The binder covers a largely helical surface of an ArsR/SmtB family transcription factor from Salinispora arenicola, where hydrophobic side chains lie among charged and polar ones. All structures and binding effects described here come from computer prediction, with no experiment behind them.

Target sequence: MVVHLFLLAGRYPGSPTCTARSKSAMVGHFANSRYDGGMATVDVLKTLASEPRLHILQWMKQPSRHFTQQDGIDMVATGVCVKQVADKLGMTQSTASQYLAMLLQADLLIAERIGKYTYYRRNEAAIARFVEAMNREL

Starting binder, a 75-residue minibinder: MSVLDELDEFLAEVDAAPDPGASPEMFVKAVSILAKLQTAPIPPEERRRRARELLDYMRRGGLYEAFVRFLTGEQ

Here is the predicted structure of the unmutated complex.
């Protein structure tokens, strides 16, 4: 029983490590105050005024085309870690973590901690609401 | 350079571009300018007028549709 769980989770040596931790839970509830007016919509636009942050969101639509697969993790349903993003960007994990934190603060990502690693995926409902808000407010 | 000068240069760049929606770089510039306008030390009615002008250019140039497609992954 335990062996099956470990094999499914892909915990053996040789997998890319996802060691950075995120403050995503704290950042997420800032996005919940967007109802305070068009300033929340402008703040999200400001977060997206960055080619690397825009590209991260696009890459996560089809993560198998852009990120190295991590054993036992569904990159769409669960997400990708900081190291996978840093490797794709060709940047440090510190820089990638900062970009992911900004996207979380804008409510554009969902973070999920599994074991000692944090995985990030698109917040499709929030992205759709942001597009609707842009069309209405801007 | 002032945000108003930056806006005028960007609008001229959009007018000169054959396909301004072809890359996210044009959208990034537009959003950056829009954000700067929100805090610019200019009269509120001028701020609102210039922001509307920028948004109109984004819509006419297809930048809005291109950005939505880029963000959502739609064709």
């Amino acid at each position: 029983m335990v062996v099956h769980l470990f094999l499914l989770a892909g915990r053996y040596p040789g997998s890319p490590t996802c060691t950075a931790r995120s403050k995503s839970a704290m950042v997420g509830h800032f996005a919940n105050s967007r109802y305070d007016g068009g300033m929340a919509t402008v703040d999200v636009l400001k977060t997206l005024a960055s080619e690397p942050r825009l590209h991260i969101l696009q890459w996560m639509k089809q993560p198998s085309r852009h990120f190295t697969q991590q054993d036992g993790i569904d990159m769409v349903a669960t997400g990708v870690c900081v190291k996978q993003v840093a490797d794709k960007l060709g940047m440090t994990q510190s820089t990638a973590s900062q970009y992911l934190a900004m996207l979380l603060q804008a409510d554009l990502l969902i973070a999920e901690r599994i074991g000692k690693y944090t995985y990030y995926r698109r917040n499709e409902a929030a992205i759709a609401r942001f597009v609707e808000a842009m069309n209405r407010e801007l | 350079m002032s945000v108003l000068d930056e806006l005028d240069e960007f609008l001229a760049e959009v007018d000169a571009a054959p396909d301004p929606g072809a890359s996210p770089e044009m959208f990034v510039k537009a959003v950056s300018i829009l954000a700067k306008l929100q805090t610019a030390p200019i009269p509120p009615e001028e701020r609102r007028r210039r922001a509307r002008e920028l948004l109109d250019y984004m819509r006419r140039g297809g930048l809005y549709e291109a950005f939505v497609r880029f963000l959502t992954g739609e064709q």

Each design makes substitutions in the parent sequence, the best binder so far.

## Positions 71 and 72

What do Leu71 to Arg and Thr72 to Trp do? In helix 4, Leu71 rests against the target's Leu48 and Phe130, and its backbone hydrogen-bonds to target Arg122, which Thr72 only grazes. Predicted binding is reduced, with no reliable pose. Placing a charge among hydrophobic residues may be costly.

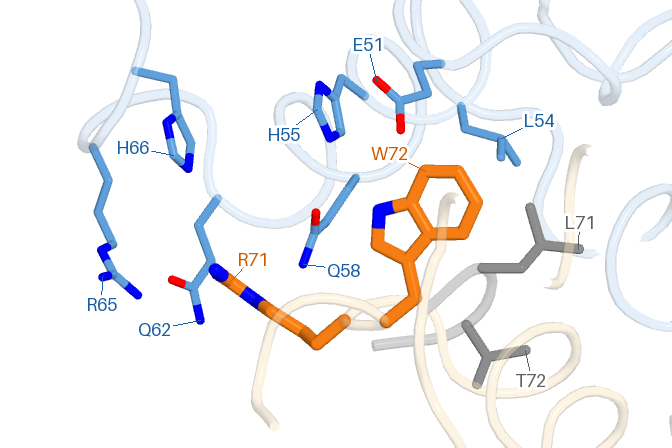
Leu71 to Arg and Thr72 to Trp, overlaid on the parent pose near target Leu54, His55 and Gln58, with old side chains gray, new ones orange and target residues blue. These views use one predicted model apiece and draw its polar contacts as dashes; the text goes by what most predictions agree on, which may be fewer bonds.

## Positions 24 and 71

How does Leu71 to Tyr fare alongside Pro24 to Glu? Pro24, in helix 2, brushes the target's Glu51 and His55. The design is predicted to bind worse, and its placement is uncertain. Tyrosine may crowd leucine's hydrophobic site, or glutamate may repel Glu51.

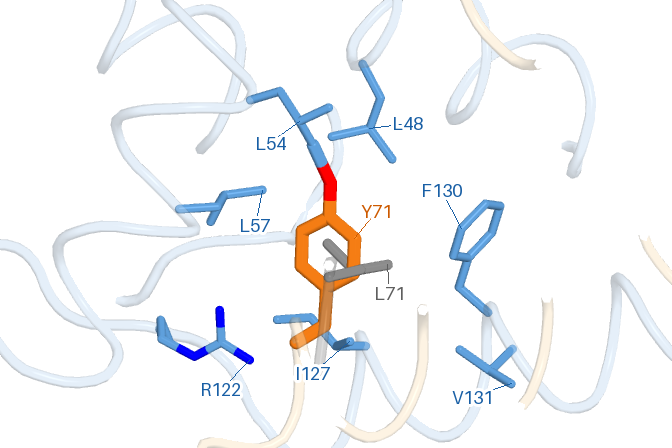
Leu71 to Tyr, with target Leu48, Arg122 and Phe130.

## Positions 9 and 38

What follows from Glu9 to Asp and Gln38 to Leu? Glu9, in helix 1, has no consistent target contact, while Gln38, in helix 2, lies against the target's Val42. Predicted binding is greatly improved, and this becomes the parent sequence. Leu38 keeps that contact, binder Val28 gains target Ser50, and binder Glu25 gains a backbone hydrogen bond with target Glu51. Leucine probably suits valine better than a polar amide does, though it is not tested alone.

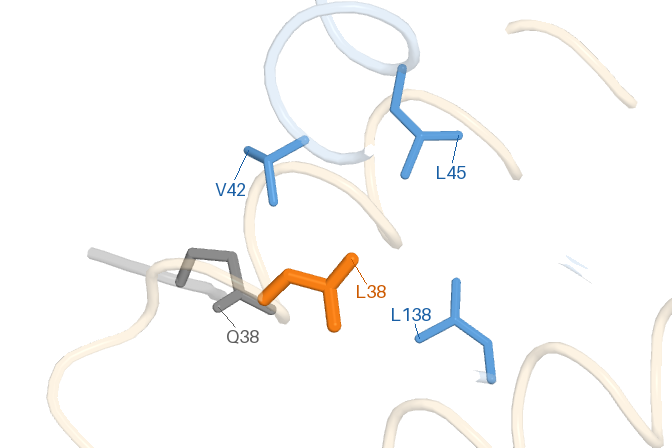
Gln38 to Leu, with target Val42, Leu45 and Leu138.

## Positions 28 and 72

What about Val28 to Met with Thr72 to His? Val28 sits against the target's Ala49, Ser50 and Glu51, whereas Thr72 is peripheral. The pair is predicted to impair binding severely. No dependable pose emerges, perhaps because methionine is too long for this spot.

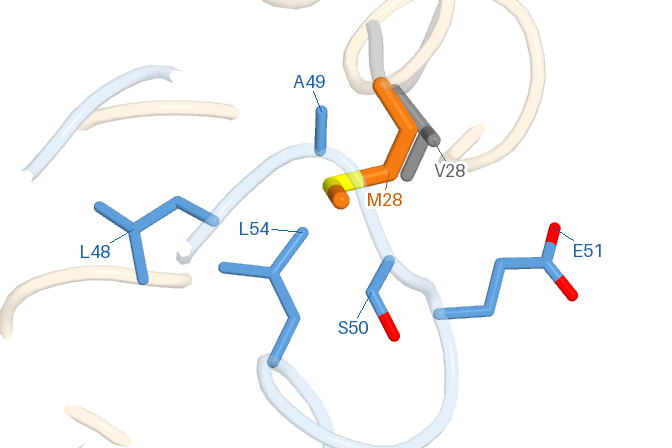
Val28 to Met, overlaid on the parent pose near target Ala49, Ser50 and Glu51.

## Positions 24, 38 and 64

How do Pro24 to Leu, Leu38 to Asn and Tyr64 to Leu combine? The old residues meet the target's Glu51, Val42 and Asn135 respectively, the last through a hydrogen bond from helix 4. The design is predicted to bind much more weakly. Leu24 shifts to target Leu54 and Leu64 to Leu138, while Asn38 only skims target Lys46. Losing the hydrophobic contact with Val42 is one plausible cause.

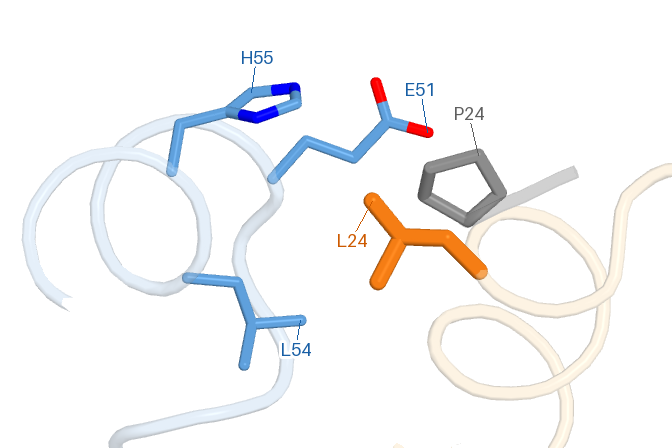
Pro24 to Leu, with target Glu51, Leu54 and His55.

## Positions 61 and 72

What comes of Gly61 to Ala and Thr72 to Arg? Gly61, in helix 3, makes no lasting contact, and Thr72 lightly touches the target's Arg122 and Val131, among others. The design is predicted to bind better, so both substitutions carry forward. Arg72 stays peripheral, while binder Phe67 gains target Leu54 and binder Val31 loses target Leu48. These contacts explain little, although alanine may steady the helix.

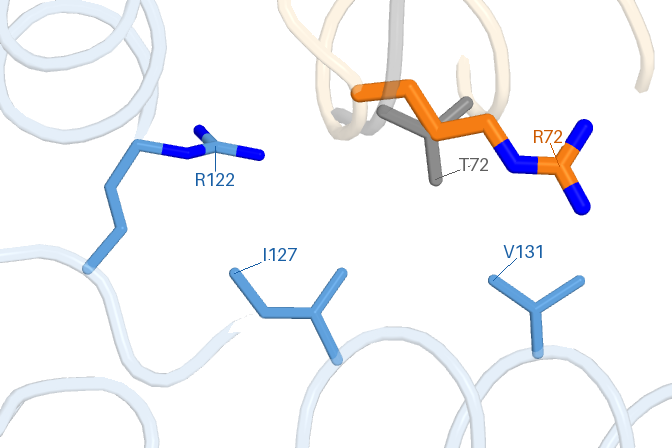
Thr72 to Arg, with target Arg122, Ile127 and Val131.

## Positions 52 and 59

What happens with Arg52 to Asn and Arg59 to Met? From helix 3, Arg52 grazes the target's Leu138 and Arg59 hydrogen-bonds to its Asn135. Predicted binding is reduced. Asn52 still grazes Leu138, but Met59 has no steady partner, suggesting that the hydrogen bond matters.

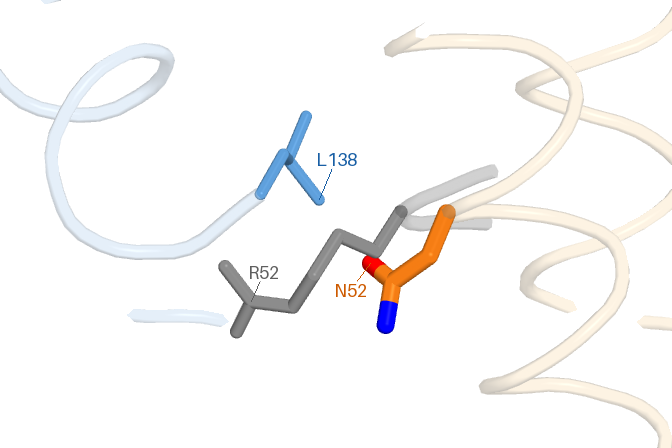
Arg52 to Asn, with target Leu138.

## Positions 34 and 35

What is the effect of Leu34 to Trp and Ala35 to Arg? Both helix 2 residues contact the target's Leu45, and Ala35 also meets its Lys46. The design is predicted to bind far worse and has no convincing pose. Two bulky side chains may push the helix away, with arginine also repelling Lys46.

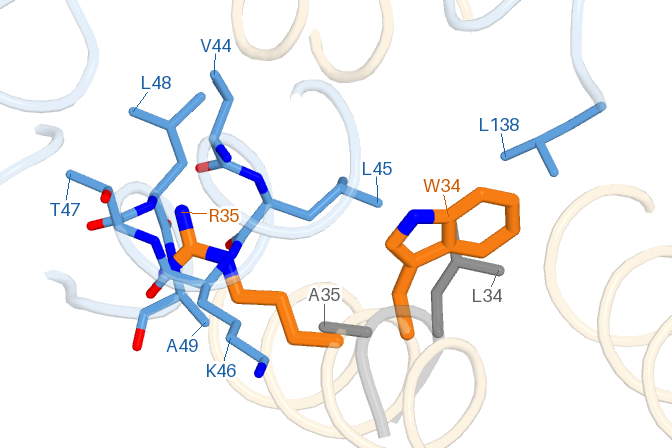
Leu34 to Trp and Ala35 to Arg, overlaid on the parent pose near target Leu45 and Lys46.

## Positions 38, 59 and 70

Where do Leu38 to Tyr, Arg59 to Leu and Phe70 to Ser lead? Leu38 and Arg59 engage the target's Val42 and Asn135, and Phe70 covers its Leu54, His55 and Gln58. Predicted binding is sharply reduced, leaving no trustworthy pose. Serine cannot fill a phenyl ring's space, but any of the three could be responsible.

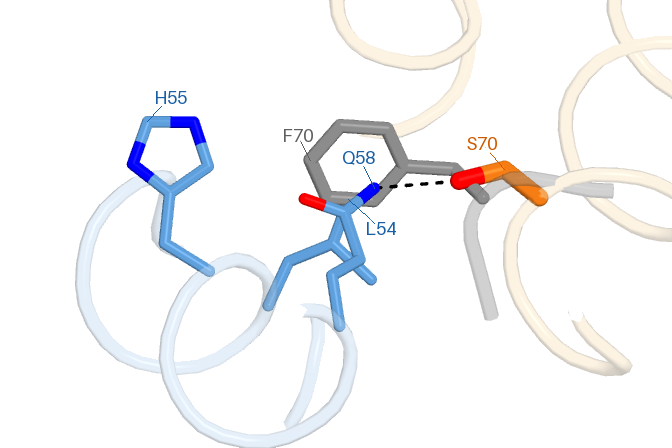
Phe70 to Ser, with target Leu54, His55 and Gln58.

## Positions 24, 33 and 64

What do Pro24 to Ile, Ile33 to Met and Tyr64 to Phe bring? Pro24 contacts the target's Glu51, Ile33 has no regular partner, and Tyr64 lies on target Met134 while bonding to Asn135. Predicted binding is essentially unchanged, and the parent sequence stays. Ile24 adds target Leu54, while Phe64 keeps Met134 without the hydrogen bond. The hydroxyl may be dispensable, or gains may offset its loss.

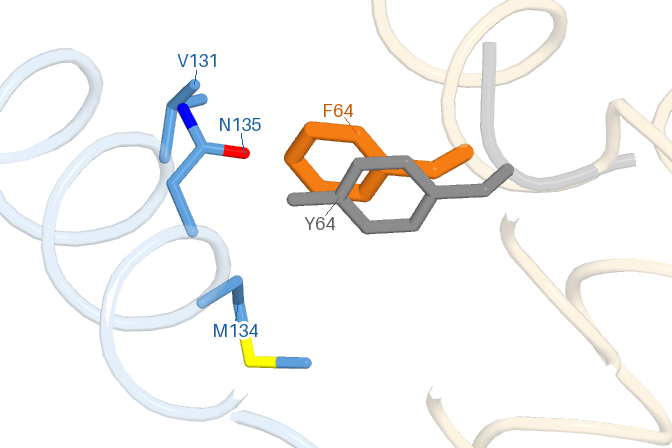
Tyr64 to Phe, with target Val131, Met134 and Asn135.

## Positions 32 and 38

How does Ser32 to Leu work with Leu38 to Val? Ser32 skims the target's Ala49, and Leu38 meets its Val42. Together they are predicted to impair binding greatly. Leu32 settles against Ala49 and Val38 still reaches Val42, but binder Phe27 loses target Leu54. Valine, shorter and less helix-friendly than leucine, may fit poorly.

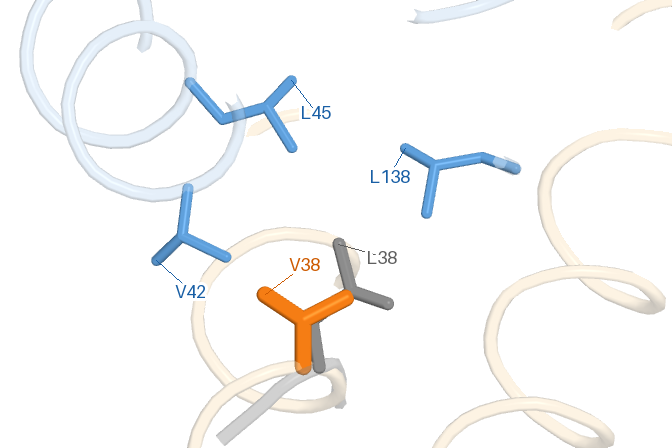
Leu38 to Val, with target Val42, Leu45 and Leu138.

## Positions 24, 27 and 31

What results from Pro24 to Ile, Phe27 to Lys and Val31 to Pro? Along helix 2, Pro24 contacts the target's Glu51, Phe27 its Leu54, and Val31 its Leu45 and Ala49. The design is predicted to bind more tightly and becomes the parent sequence. Ile24 and Pro31 keep those partners, Lys27 only brushes Leu54, and binder Gln75 gains a backbone hydrogen bond with target Gln58. Proline usually strains a helix and several contacts disappear, so the gain has no clear explanation.

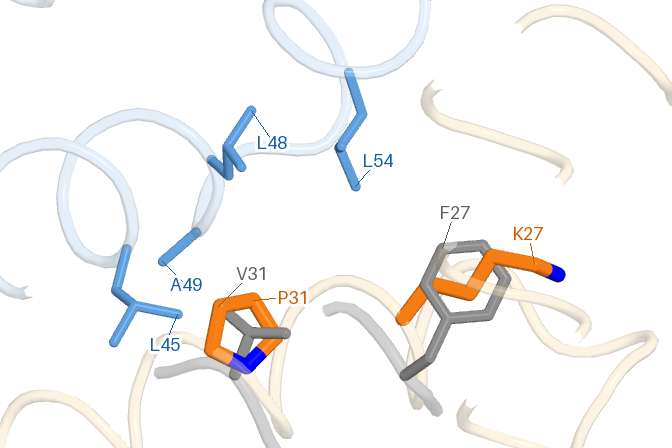
Val31 to Pro and Phe27 to Lys, with target Leu45, Ala49 and Leu54.

## Positions 38 and 48

What if Leu38 to Val accompanies Arg48 to Leu? Leu38 rests on the target's Val42, while Arg48, in helix 3, has no stable contact. The design is predicted to bind much worse. Val38 retains Val42, and the binder's Leu48 finds no partner. Valine is common to two large predicted losses, which casts suspicion on it without isolating it.

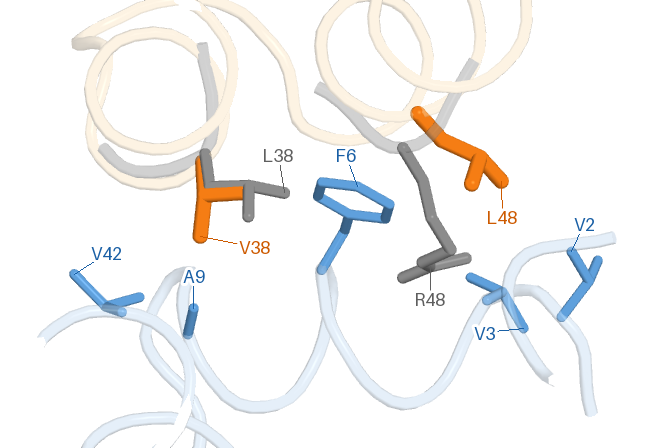
Leu38 to Val and Arg48 to Leu, with the parent binder overlaid on the new pose near target Val2, Val3, Phe6 and Val42.

## Positions 31 and 59

How do Pro31 to Phe and Arg59 to Thr fare? Pro31 fits against the target's Leu45 and Ala49, and Arg59 bonds to its Asn135. Predicted binding is greatly reduced. Phe31 adds target Leu48 and Leu54, but Thr59 loses its partner and binder Glu25 approaches the like-charged target Glu51. The ring may displace helix 2 despite touching more residues.

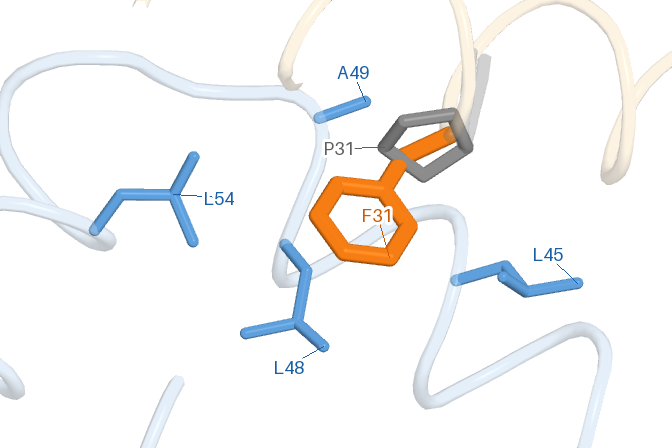
Pro31 to Phe, with target Leu45, Leu48, Ala49 and Leu54.

## Positions 52, 64 and 72

What about Arg52 to Ala, Tyr64 to Leu and Arg72 to Tyr? Arg52 now hydrogen-bonds to the target's Leu138 backbone, Tyr64 engages its Met134 and Asn135, and Arg72 is peripheral. The design is predicted to bind far more weakly. Tyr72 lies against target Ile127 and Val131, but both hydrogen bonds vanish and Leu64 hardly reaches Met134. Those losses probably outweigh the added packing.

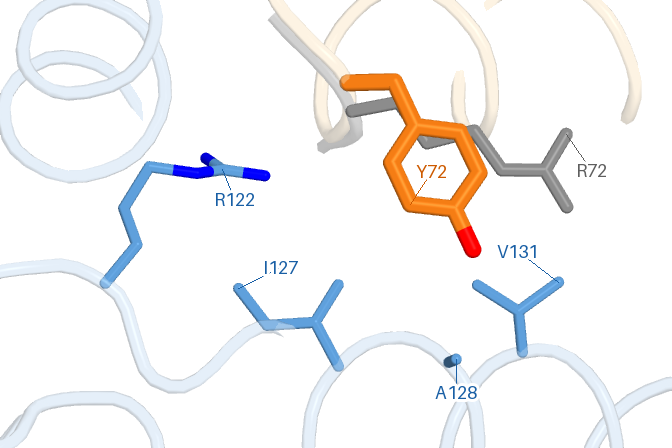
Arg72 to Tyr, with target Arg122, Ile127 and Val131.

## Positions 24 and 28

What do Ile24 to Trp and Val28 to Tyr change? Both old residues contact the target's Glu51, and Val28 also its Ala49 and Ser50. The pair is predicted to impair binding substantially. Trp24 moves to target Leu54, His55 and Gln58, while Tyr28 hydrogen-bonds to Glu51 but leaves Ala49 and Ser50. Large rings seem to disturb the seating of helix 2.

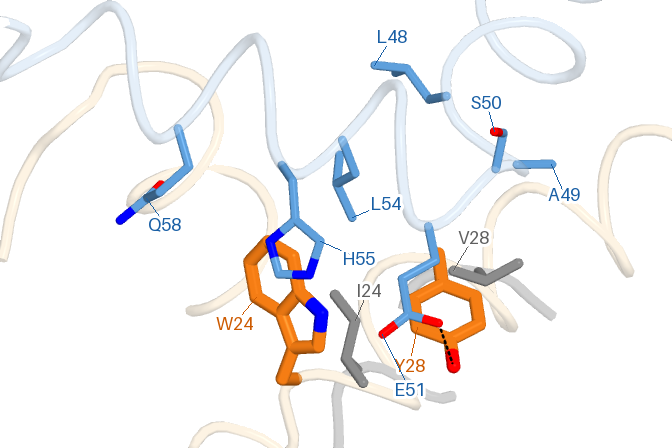
Ile24 to Trp and Val28 to Tyr, with target Ala49, Ser50, Glu51, Leu54 and His55.

## Positions 38, 40 and 72

What follows from Leu38 to Asp, Ala40 to Gln and Arg72 to Thr? Leu38 meets the target's Val42, loop residue Ala40 has no steady partner, and Arg72 grazes target Lys61, Arg122 and Val131. Predicted binding is strongly reduced. Thr72 gains backbone hydrogen bonds with Lys61 and Arg122, and Gln40 stays unengaged. Asp38 sets a charge against Val42, a likely penalty.

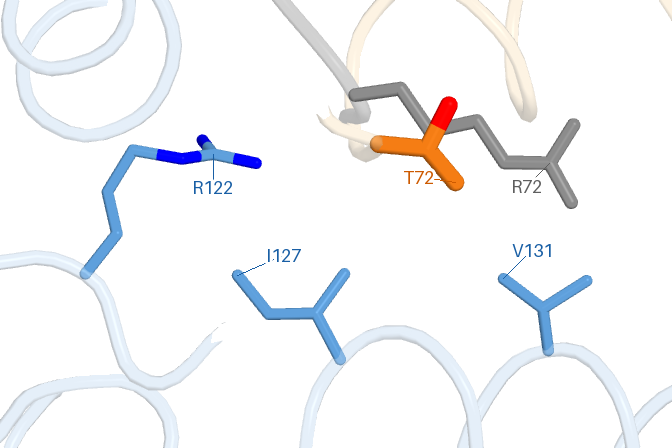
Arg72 to Thr, with target Arg122, Ile127 and Val131.

## Positions 34 and 59

How do Leu34 to Ile and Arg59 to Glu combine? Leu34 bridges the target's Leu45 and Leu138, and Arg59 bonds to its Asn135. The design is predicted to bind worse. Ile34 keeps only Leu45 and Glu59 has no consistent contact, so either loss could contribute.

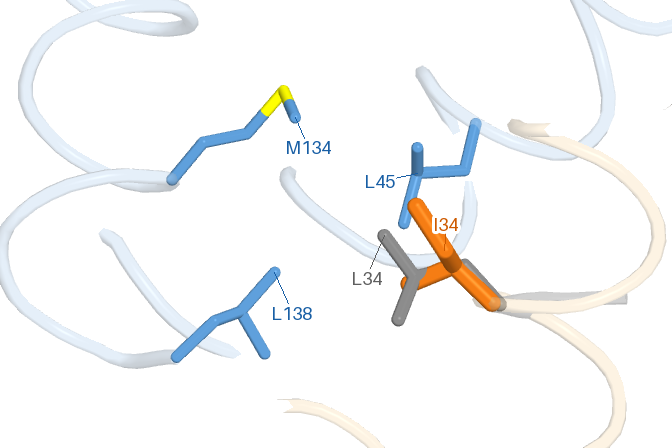
Leu34 to Ile, with target Leu45, Met134 and Leu138.

## What this target wants

The best design carries Glu9 to Asp, Pro24 to Ile, Phe27 to Lys, Val31 to Pro, Gln38 to Leu, Gly61 to Ala and Thr72 to Arg. It is predicted to bind far better than the starting binder, with a confidently modelled interface.

Final sequence: MSVLDELDDFLAEVDAAPDPGASIEMKVKAPSILAKLLTAPIPPEERRRRARELLDYMRRAGLYEAFVRFLRGEQ

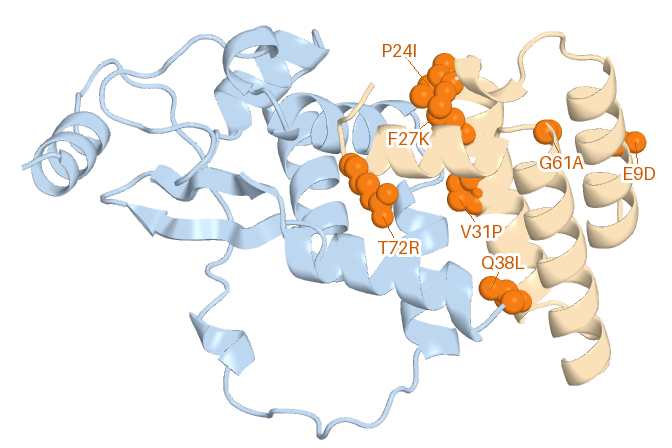
The final complex, with the target pale blue, the binder pale orange and side chains that differ from the start as orange spheres.

Substitutions always came in groups, so individual preferences are inferences. On binder helix 2, the predictions favor leucine at 38 against target Val42, leucine at 34 between target Leu45 and Leu138, and compact side chains at 28 and 31 beside target Ala49. On helix 3, they favor arginines at 52 and 59, hydrogen-bonding to the target's Leu138 backbone and Asn135. On helix 4, they favor an aromatic ring at 64 on target Met134, phenylalanine at 70 over target Leu54, His55 and Gln58, and leucine at 71 against target Leu48 and Phe130.

The predictions argue against polar, shorter or aromatic replacements at binder position 38, extra bulk at 28, 31, 34 and 35, and removing Arg59. Added contacts alone are a poor guide, since several designs gain them and are still predicted to bind worse.